The starting design is a 93-residue helical minibinder against a probable chorismate pyruvate-lyase from Aeromonas. Every structure and outcome here is computed, and none has been measured.

Target: MVGGVVKSELYLSRSPLQSWCEPSGRTLPAVLAPWLLESGSLTQRLRDHGEGFALELLGYHDVMLAEDEARWLGEPQARCREVVLSLAGTACVYGWTLVPQRGMRCAALAGQGQTPLGELVFTSGAAQRRELQVATFAVEQSRWCRAAIVWGRRSLLEWQGIPLLVHELFLPGLVDDKESM

Starting design: GELSPEEMREYRSKLRAILRVAADILLYDFLEAKSVEAARRKFEKRKEEFSSMPPDFKDEIEKFFDEGFEEMSDFLLELLRKSREYRRERRRR

The predicted pose of the binder on its target:
Amino acid sequence: MVGGVVKSELYLSRSPLQSWCEPSGRTLPAVLAPWLLESGSLTQRLRDHGEGFALELLGYHDVMLAEDEARWLGEPQARCREVVLSLAGTACVYGWTLVPQRGMRCAALAGQGQTPLGELVFTSGAAQRRELQVATFAVEQSRWCRAAIVWGRRSLLEWQGIPLLVHELFLPGLVDDKESM
Amino acid sequence: GELSPEEMREYRSKLRAILRVAADILLYDFLEAKSVEAARRKFEKRKEEFSSMPPDFKDEIEKFFDEGFEEMSDFLLELLRKSREYRRERRRR
């Protein structure tokens, strides 16, 4: 994480409030279940949900991986790409993707920039979403949303032989008509 | 004993994170409230929401809400008084 924005950004900790678990192991909010369980492109679902889709790339940084992450990605470290997806200026999804270092040698991943992950991965036709898990997170107040407890998910995508661990937190702006929670 | 020392430290750390978020939400709700009664209704809604979502912390969350409302309502009333004084002084031209 870039130092000057750690406390003022959505990213506080990548640790959920409860351990990650399969969706069947938790009662999911009905409003969020379609999002938490989306097997295809989340980006496309968001575009279909409203107007004015935009992606803000927050940046890249290197992270040391937890044991389960390192096992899945095959390396002790990864490049973390963080984004916020919005509709008409309202932040809806905070995402981060862990890319193993060997994946940064792939030109498409290294040059991804502001291209939404779903466009890169599902346009190529190679990706399979696996190991879908859900959890809740405490998110502090930021320029994107008020403080909240939110639901998130992670899943393992494989693209051209490279595993990617993808996380999405569903922010209050996605489904609230004006009240947070 | 229910938890090891390490498990208790992690539990307390997560509880602290939840309570910081709850405190921020309650403060914002109180600053937006038009009356103490409106603030109380919102407070009870938040208490239920927080107690339901992270169930492992239900008793501690309920205690936080029960003990905290009196202090928050006093804080809100003082802020409302100061805001009205500020607006009067700006209008007194």

On the binder's first helix, Lys14 and Ile18 rest against target Leu17, while Val21, Asp24 and Ile25 cover the target stretch from Ala147 to Ile149. Binder Arg20 forms a salt bridge with target Glu140. From the second helix, Phe50 and Met53 meet target Ile149, and Arg46 sits near the like charge of target Arg146. This design is the first template, meaning the best design so far, on which each trial is built.

## Trial 1

With valine in place of both Ile18 and Ile25, the template is predicted to be outperformed. Binder Val18 keeps target Leu17 and adds Ile149, while Val25 draws back to the edge of target Ala147. Smaller side chains may let the first helix settle better, though neither substitution can be credited alone. Both are carried forward.

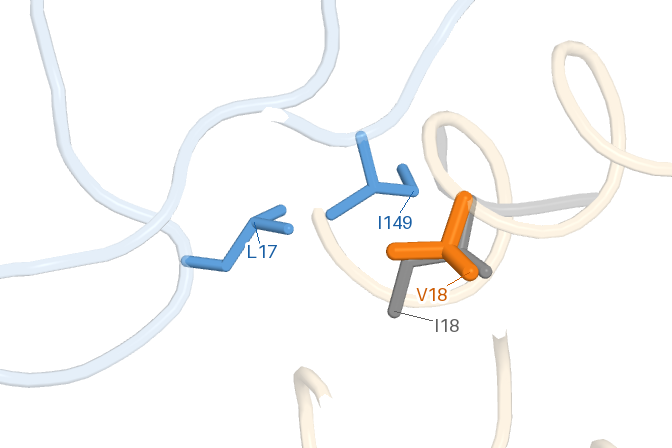
Valine in place of Ile18 beside target Leu17 and Ile149, with the old side chain gray, the new one orange and target residues blue. In every panel, a dashed line is a polar contact in that particular model; the discussion ignores those that don't recur across predictions.

## Trial 2

Carrying aspartate in place of Glu32 and alanine in place of Phe50, the binder is expected to be far weaker than the template. Before, Glu32 grazed target Arg146 and Phe50 leaned on target Ile149. Losing the aromatic ring plausibly leaves a hydrophobic gap, but the variant cannot be placed reliably on the target. The template stays.

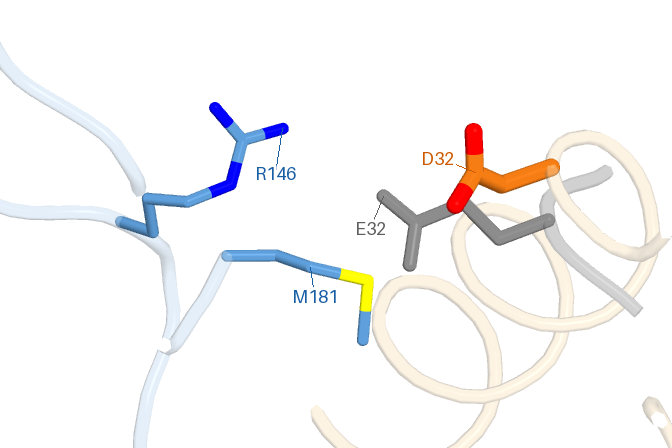
Aspartate in place of Glu32, with target Arg146 and Met181.

## Trial 3

Put simply, valine in place of Ala17 makes the modelled binder stick less tightly. Either side chain on the first helix only brushes target Ala138, so the contacts do not explain the loss. Alanine is kept.

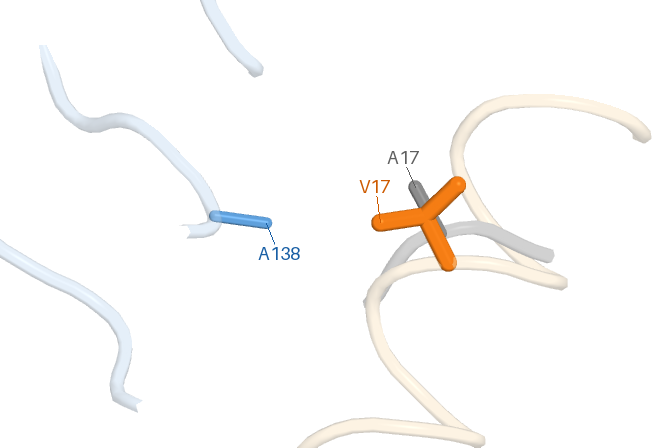
Valine in place of Ala17, with target Ala138.

## Trial 4

Predicted binding with glutamine in place of Met53 is weaker than for the template. Methionine spans Thr136, Ile149 and Trp151 on the target's strands. Glutamine retains only Ile149, which binder Val18 no longer reaches. A polar amide probably suits this largely nonpolar patch poorly, and Met53 stays.

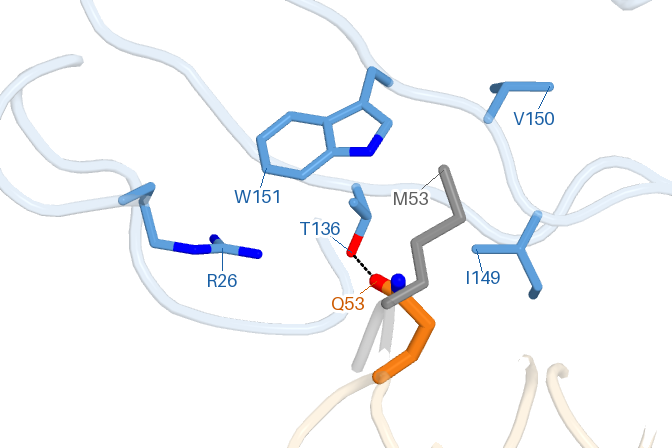
Glutamine in place of Met53, with target Thr136, Ile149 and Trp151.

## Trial 5

If isoleucine goes in place of Val18 and aspartate in place of Tyr28, the template is predicted to remain the better binder. Ile18 holds target Leu17 but misses Ile149. Further along the helix, Asp28 gives up tyrosine's hydrogen bond to target Gln141 and its packing against Gln141 and Arg146. Either loss could be responsible.

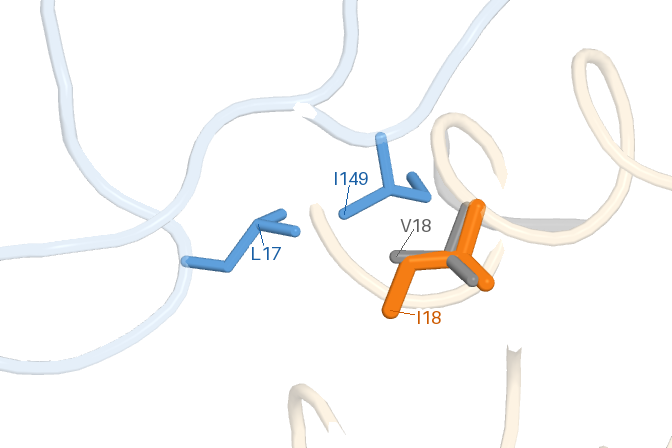
Isoleucine in place of Val18, with target Leu17 and Ile149.

## Trial 6

With arginine in place of Met53 and asparagine in place of Asp56, the binder is computed to be much weaker, and the template stands. Met53 lay on the patch around target Ile149, and loop residue Asp56 against target Gln18. No dependable arrangement emerges for the variant, so the cost of burying arginine's charge is only a possible explanation.

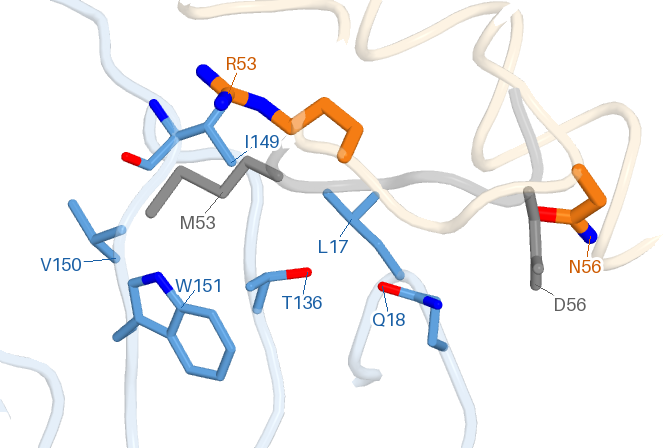
Arginine in place of Met53 and asparagine in place of Asp56, overlaid on the template's pose, with target Gln18, Thr136, Ile149 and Trp151.

## Trial 7

Leucine in place of Pro54 is predicted to make the binder stick more tightly. This loop proline only skimmed target Leu17 and Gln18, whereas leucine nestles against Leu17 and Ile149. New backbone hydrogen bonds join binder Ser52 and Met53 to target Arg26, and Met53 to target Thr136. Added hydrophobic contact and a freer backbone seem to outweigh the packing lost between binder Val18 and target Ile149, and between binder Tyr28 and target Gln141. This becomes the template.

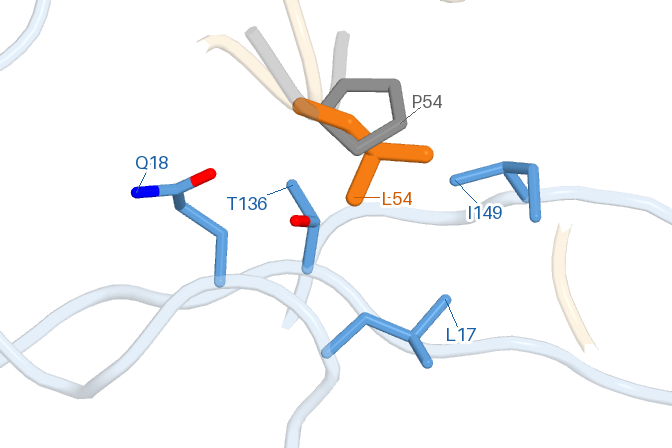
Leucine in place of Pro54, with target Leu17, Gln18, Thr136 and Ile149.

## Trial 8

Computed binding with glutamine in place of Met8 seems level with the template. Neither residue, early in the first helix, makes lasting contact with the target. The substitution is not kept.

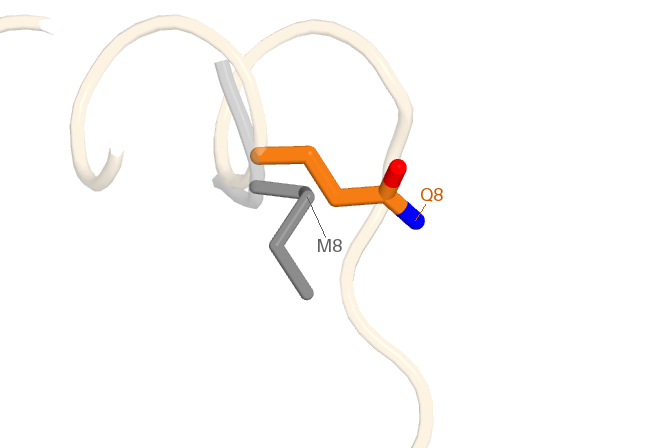
Glutamine in place of Met8, with no target residue near enough to draw.

## Trial 9

If lysine goes in place of Pro55, the template is expected to remain the better binder by far. Proline fits against target Gln18 and Arg26, while lysine scarcely reaches Gln18. Binder Ser52 loses its hydrogen bond to target Arg26, and binder Met53 loses its bond to target Thr136 and its contact with Val150. Proline may shape the loop, and lysine may also be repelled by target Arg26.

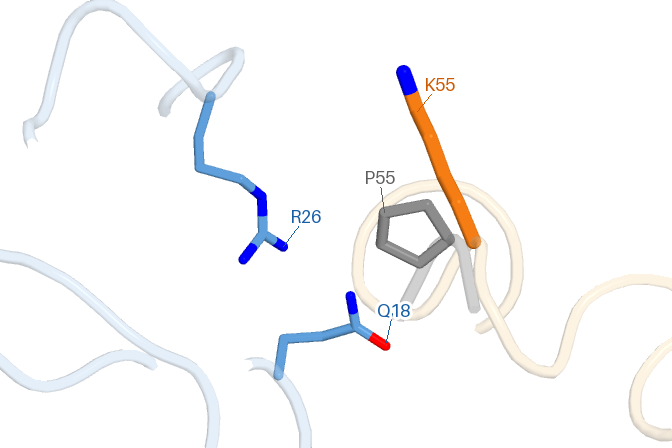
Lysine in place of Pro55, with target Gln18 and Arg26.

## Trial 10

Carrying tyrosine in place of Val21 and glutamate in place of Tyr28, the binder is predicted to be far weaker. Tyr21 keeps target Ala148 and Ile149 but loses Ala147, and Glu28 lets go of target Gln141 and Arg146. The binder shifts, separating its Asp24 and Phe50 from target Ala147 and Ile149 and breaking the Met53 hydrogen bond to target Thr136. The new ring may be too bulky, though its effect is not isolated. Both substitutions are dropped.

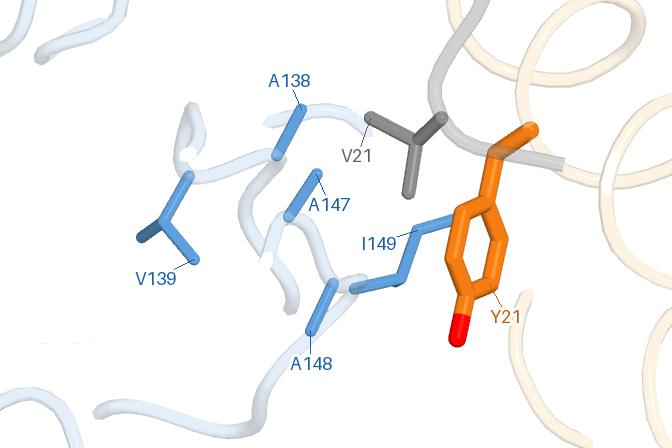
Tyrosine in place of Val21, with target Ala147, Ala148 and Ile149.

## Trial 11

In short, aspartate in place of Glu10 and glutamate in place of Arg88 leave the modelled binder sticking much as before. These sites on the first and third helices engage no target residue steadily, before or after. The template is unchanged.

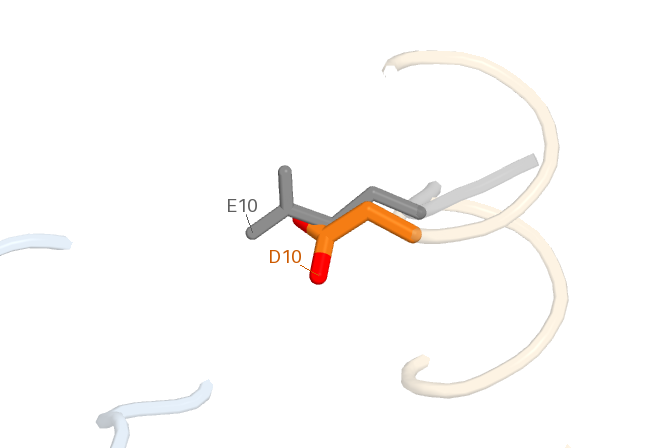
Aspartate in place of Glu10, with no target residue near enough to draw.

## Trial 12

Predicted binding strength with lysine in place of Leu19 and arginine in place of Asp24 is higher than for the template. Position 19 stays off the interface, Arg24 rests on target Ala147 as aspartate did, and binder Met53 loses target Val150. These contacts do not explain the gain, although a more positive first helix may suit nearby target Glu140. Both substitutions enter the template.

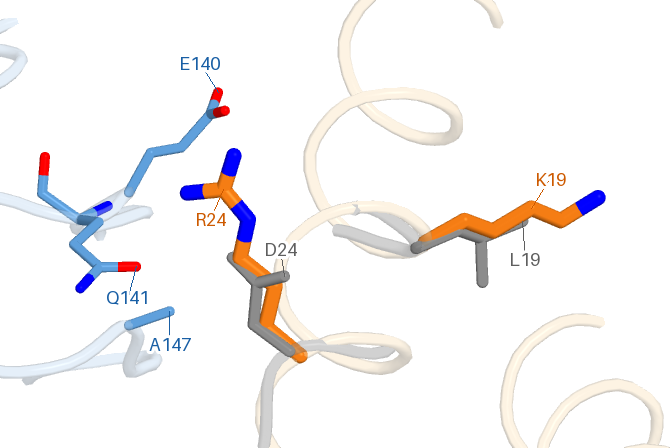
Arginine in place of Asp24 and lysine in place of Leu19, with target Glu140, Gln141 and Ala147.

## Trial 13

With lysine in place of Arg20 and isoleucine in place of Val25, the template is predicted to stay ahead. Lys20 preserves the salt bridge to target Glu140, and Ile25 meets target Ala147 more fully, so no lost contact accounts for the result. Arginine's broader charged group or valine's smaller size may matter.

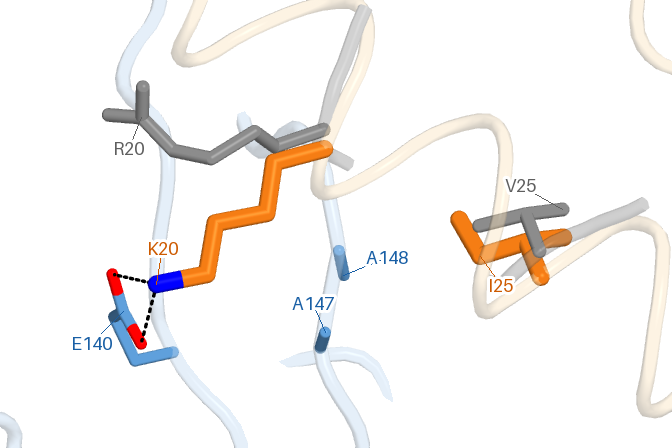
Lysine in place of Arg20 and isoleucine in place of Val25, with target Glu140, Ala147 and Ala148.

## Trial 14

Carrying leucine in place of Val25, the binder is expected to be weaker. Both residues only graze target Ala147, leaving the cause unclear, though a preference for a small side chain would also fit trials 1 and 13. Valine stays.

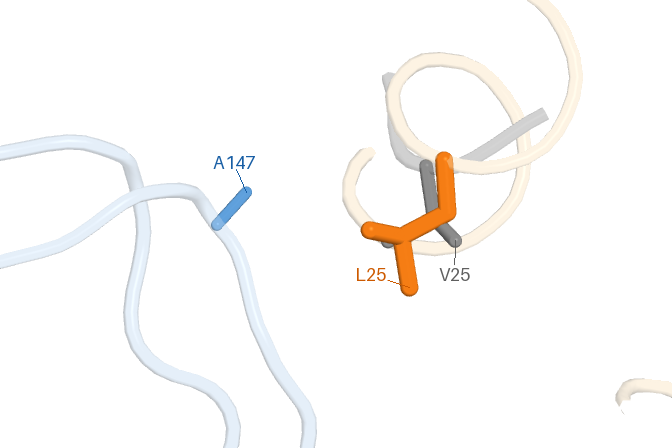
Leucine in place of Val25, with target Ala147.

## Trial 15

Glutamate in place of Ala38 and valine in place of Phe65 leave the predicted grip about the same. These positions on the second and third helices remain off the interface. Binder Met53 regains target Val150 without evident benefit, and neither substitution is kept.

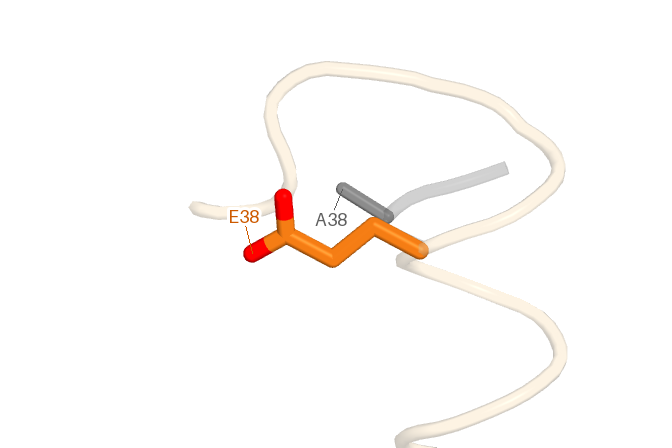
Glutamate in place of Ala38, with no target residue near enough to draw.

## Trial 16

Modelled binding with methionine in place of Glu10 seems level with the template, which is retained. Whether charged or nonpolar, this side chain finds no steady partner on the target.

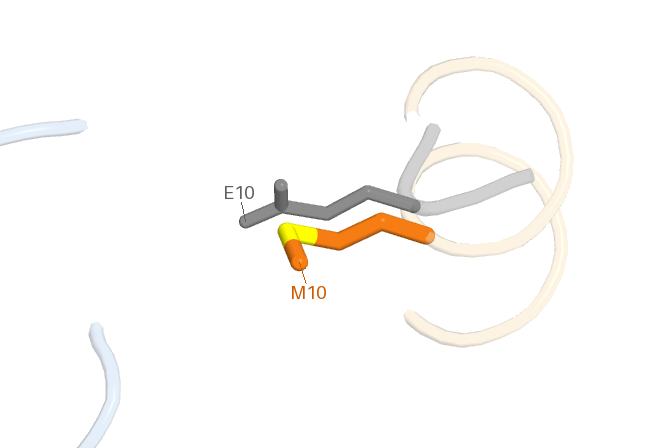
Methionine in place of Glu10, with no target residue near enough to draw.

## Trial 17

If glutamate goes in place of Arg24 and valine in place of Leu54, the template is predicted to remain the better binder. Glu24 still meets target Ala147, but the shorter Val54 keeps only target Leu17 and loses Ile149. Binder Met53 stops packing against target Thr136 and Trp151, and binder Asp56 loses a backbone hydrogen bond to target Gln18. A looser loop and the charge reversal could both contribute.

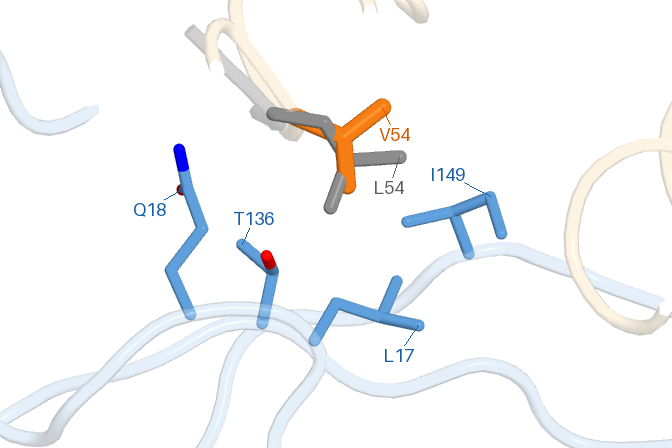
Valine in place of Leu54, with target Leu17, Gln18, Thr136 and Ile149.

## The final design

The best design comes from trial 12 and carries Val18, Lys19, Arg24, Val25 and Leu54. It is predicted to bind far better than the start, with a confidently modelled interface.

Final design: GELSPEEMREYRSKLRAVKRVAARVLLYDFLEAKSVEAARRKFEKRKEEFSSMLPDFKDEIEKFFDEGFEEMSDFLLELLRKSREYRRERRRR

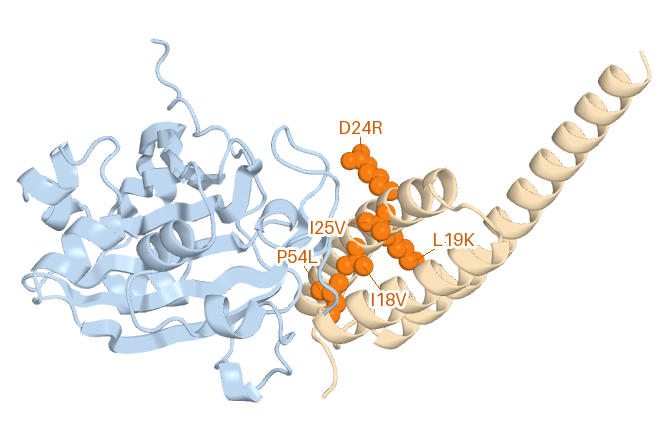
The final complex, with the target pale blue, the binder pale orange and side chains that differ from the start as orange spheres.

## What the target wants

The predictions favor hydrophobic cover for target Leu17 and Ile149, supplied by binder Val18, Val21, Phe50, Met53 and Leu54. Single substitutions give the clearest preferences: methionine over glutamine at 53, leucine over proline at 54, proline over lysine at 55, and the smaller residues alanine at 17 and valine at 25.

Around this center, binder Arg20 and Glu32 pair with target Glu140 and Arg146 respectively, while binder Arg24, Tyr28 and Asp56 lie against target Ala147, Arg146 and Gln18. The predictions support keeping them, though each is varied only alongside another position.

The things to avoid appear to be polar or charged side chains at binder position 53, extra bulk at 17 or 25 and, less certainly, a large ring at 21, a small residue at 50 and acids at 24 or 28. Substitutions at 8, 10, 38, 65 and 88, away from the interface, make little predicted difference.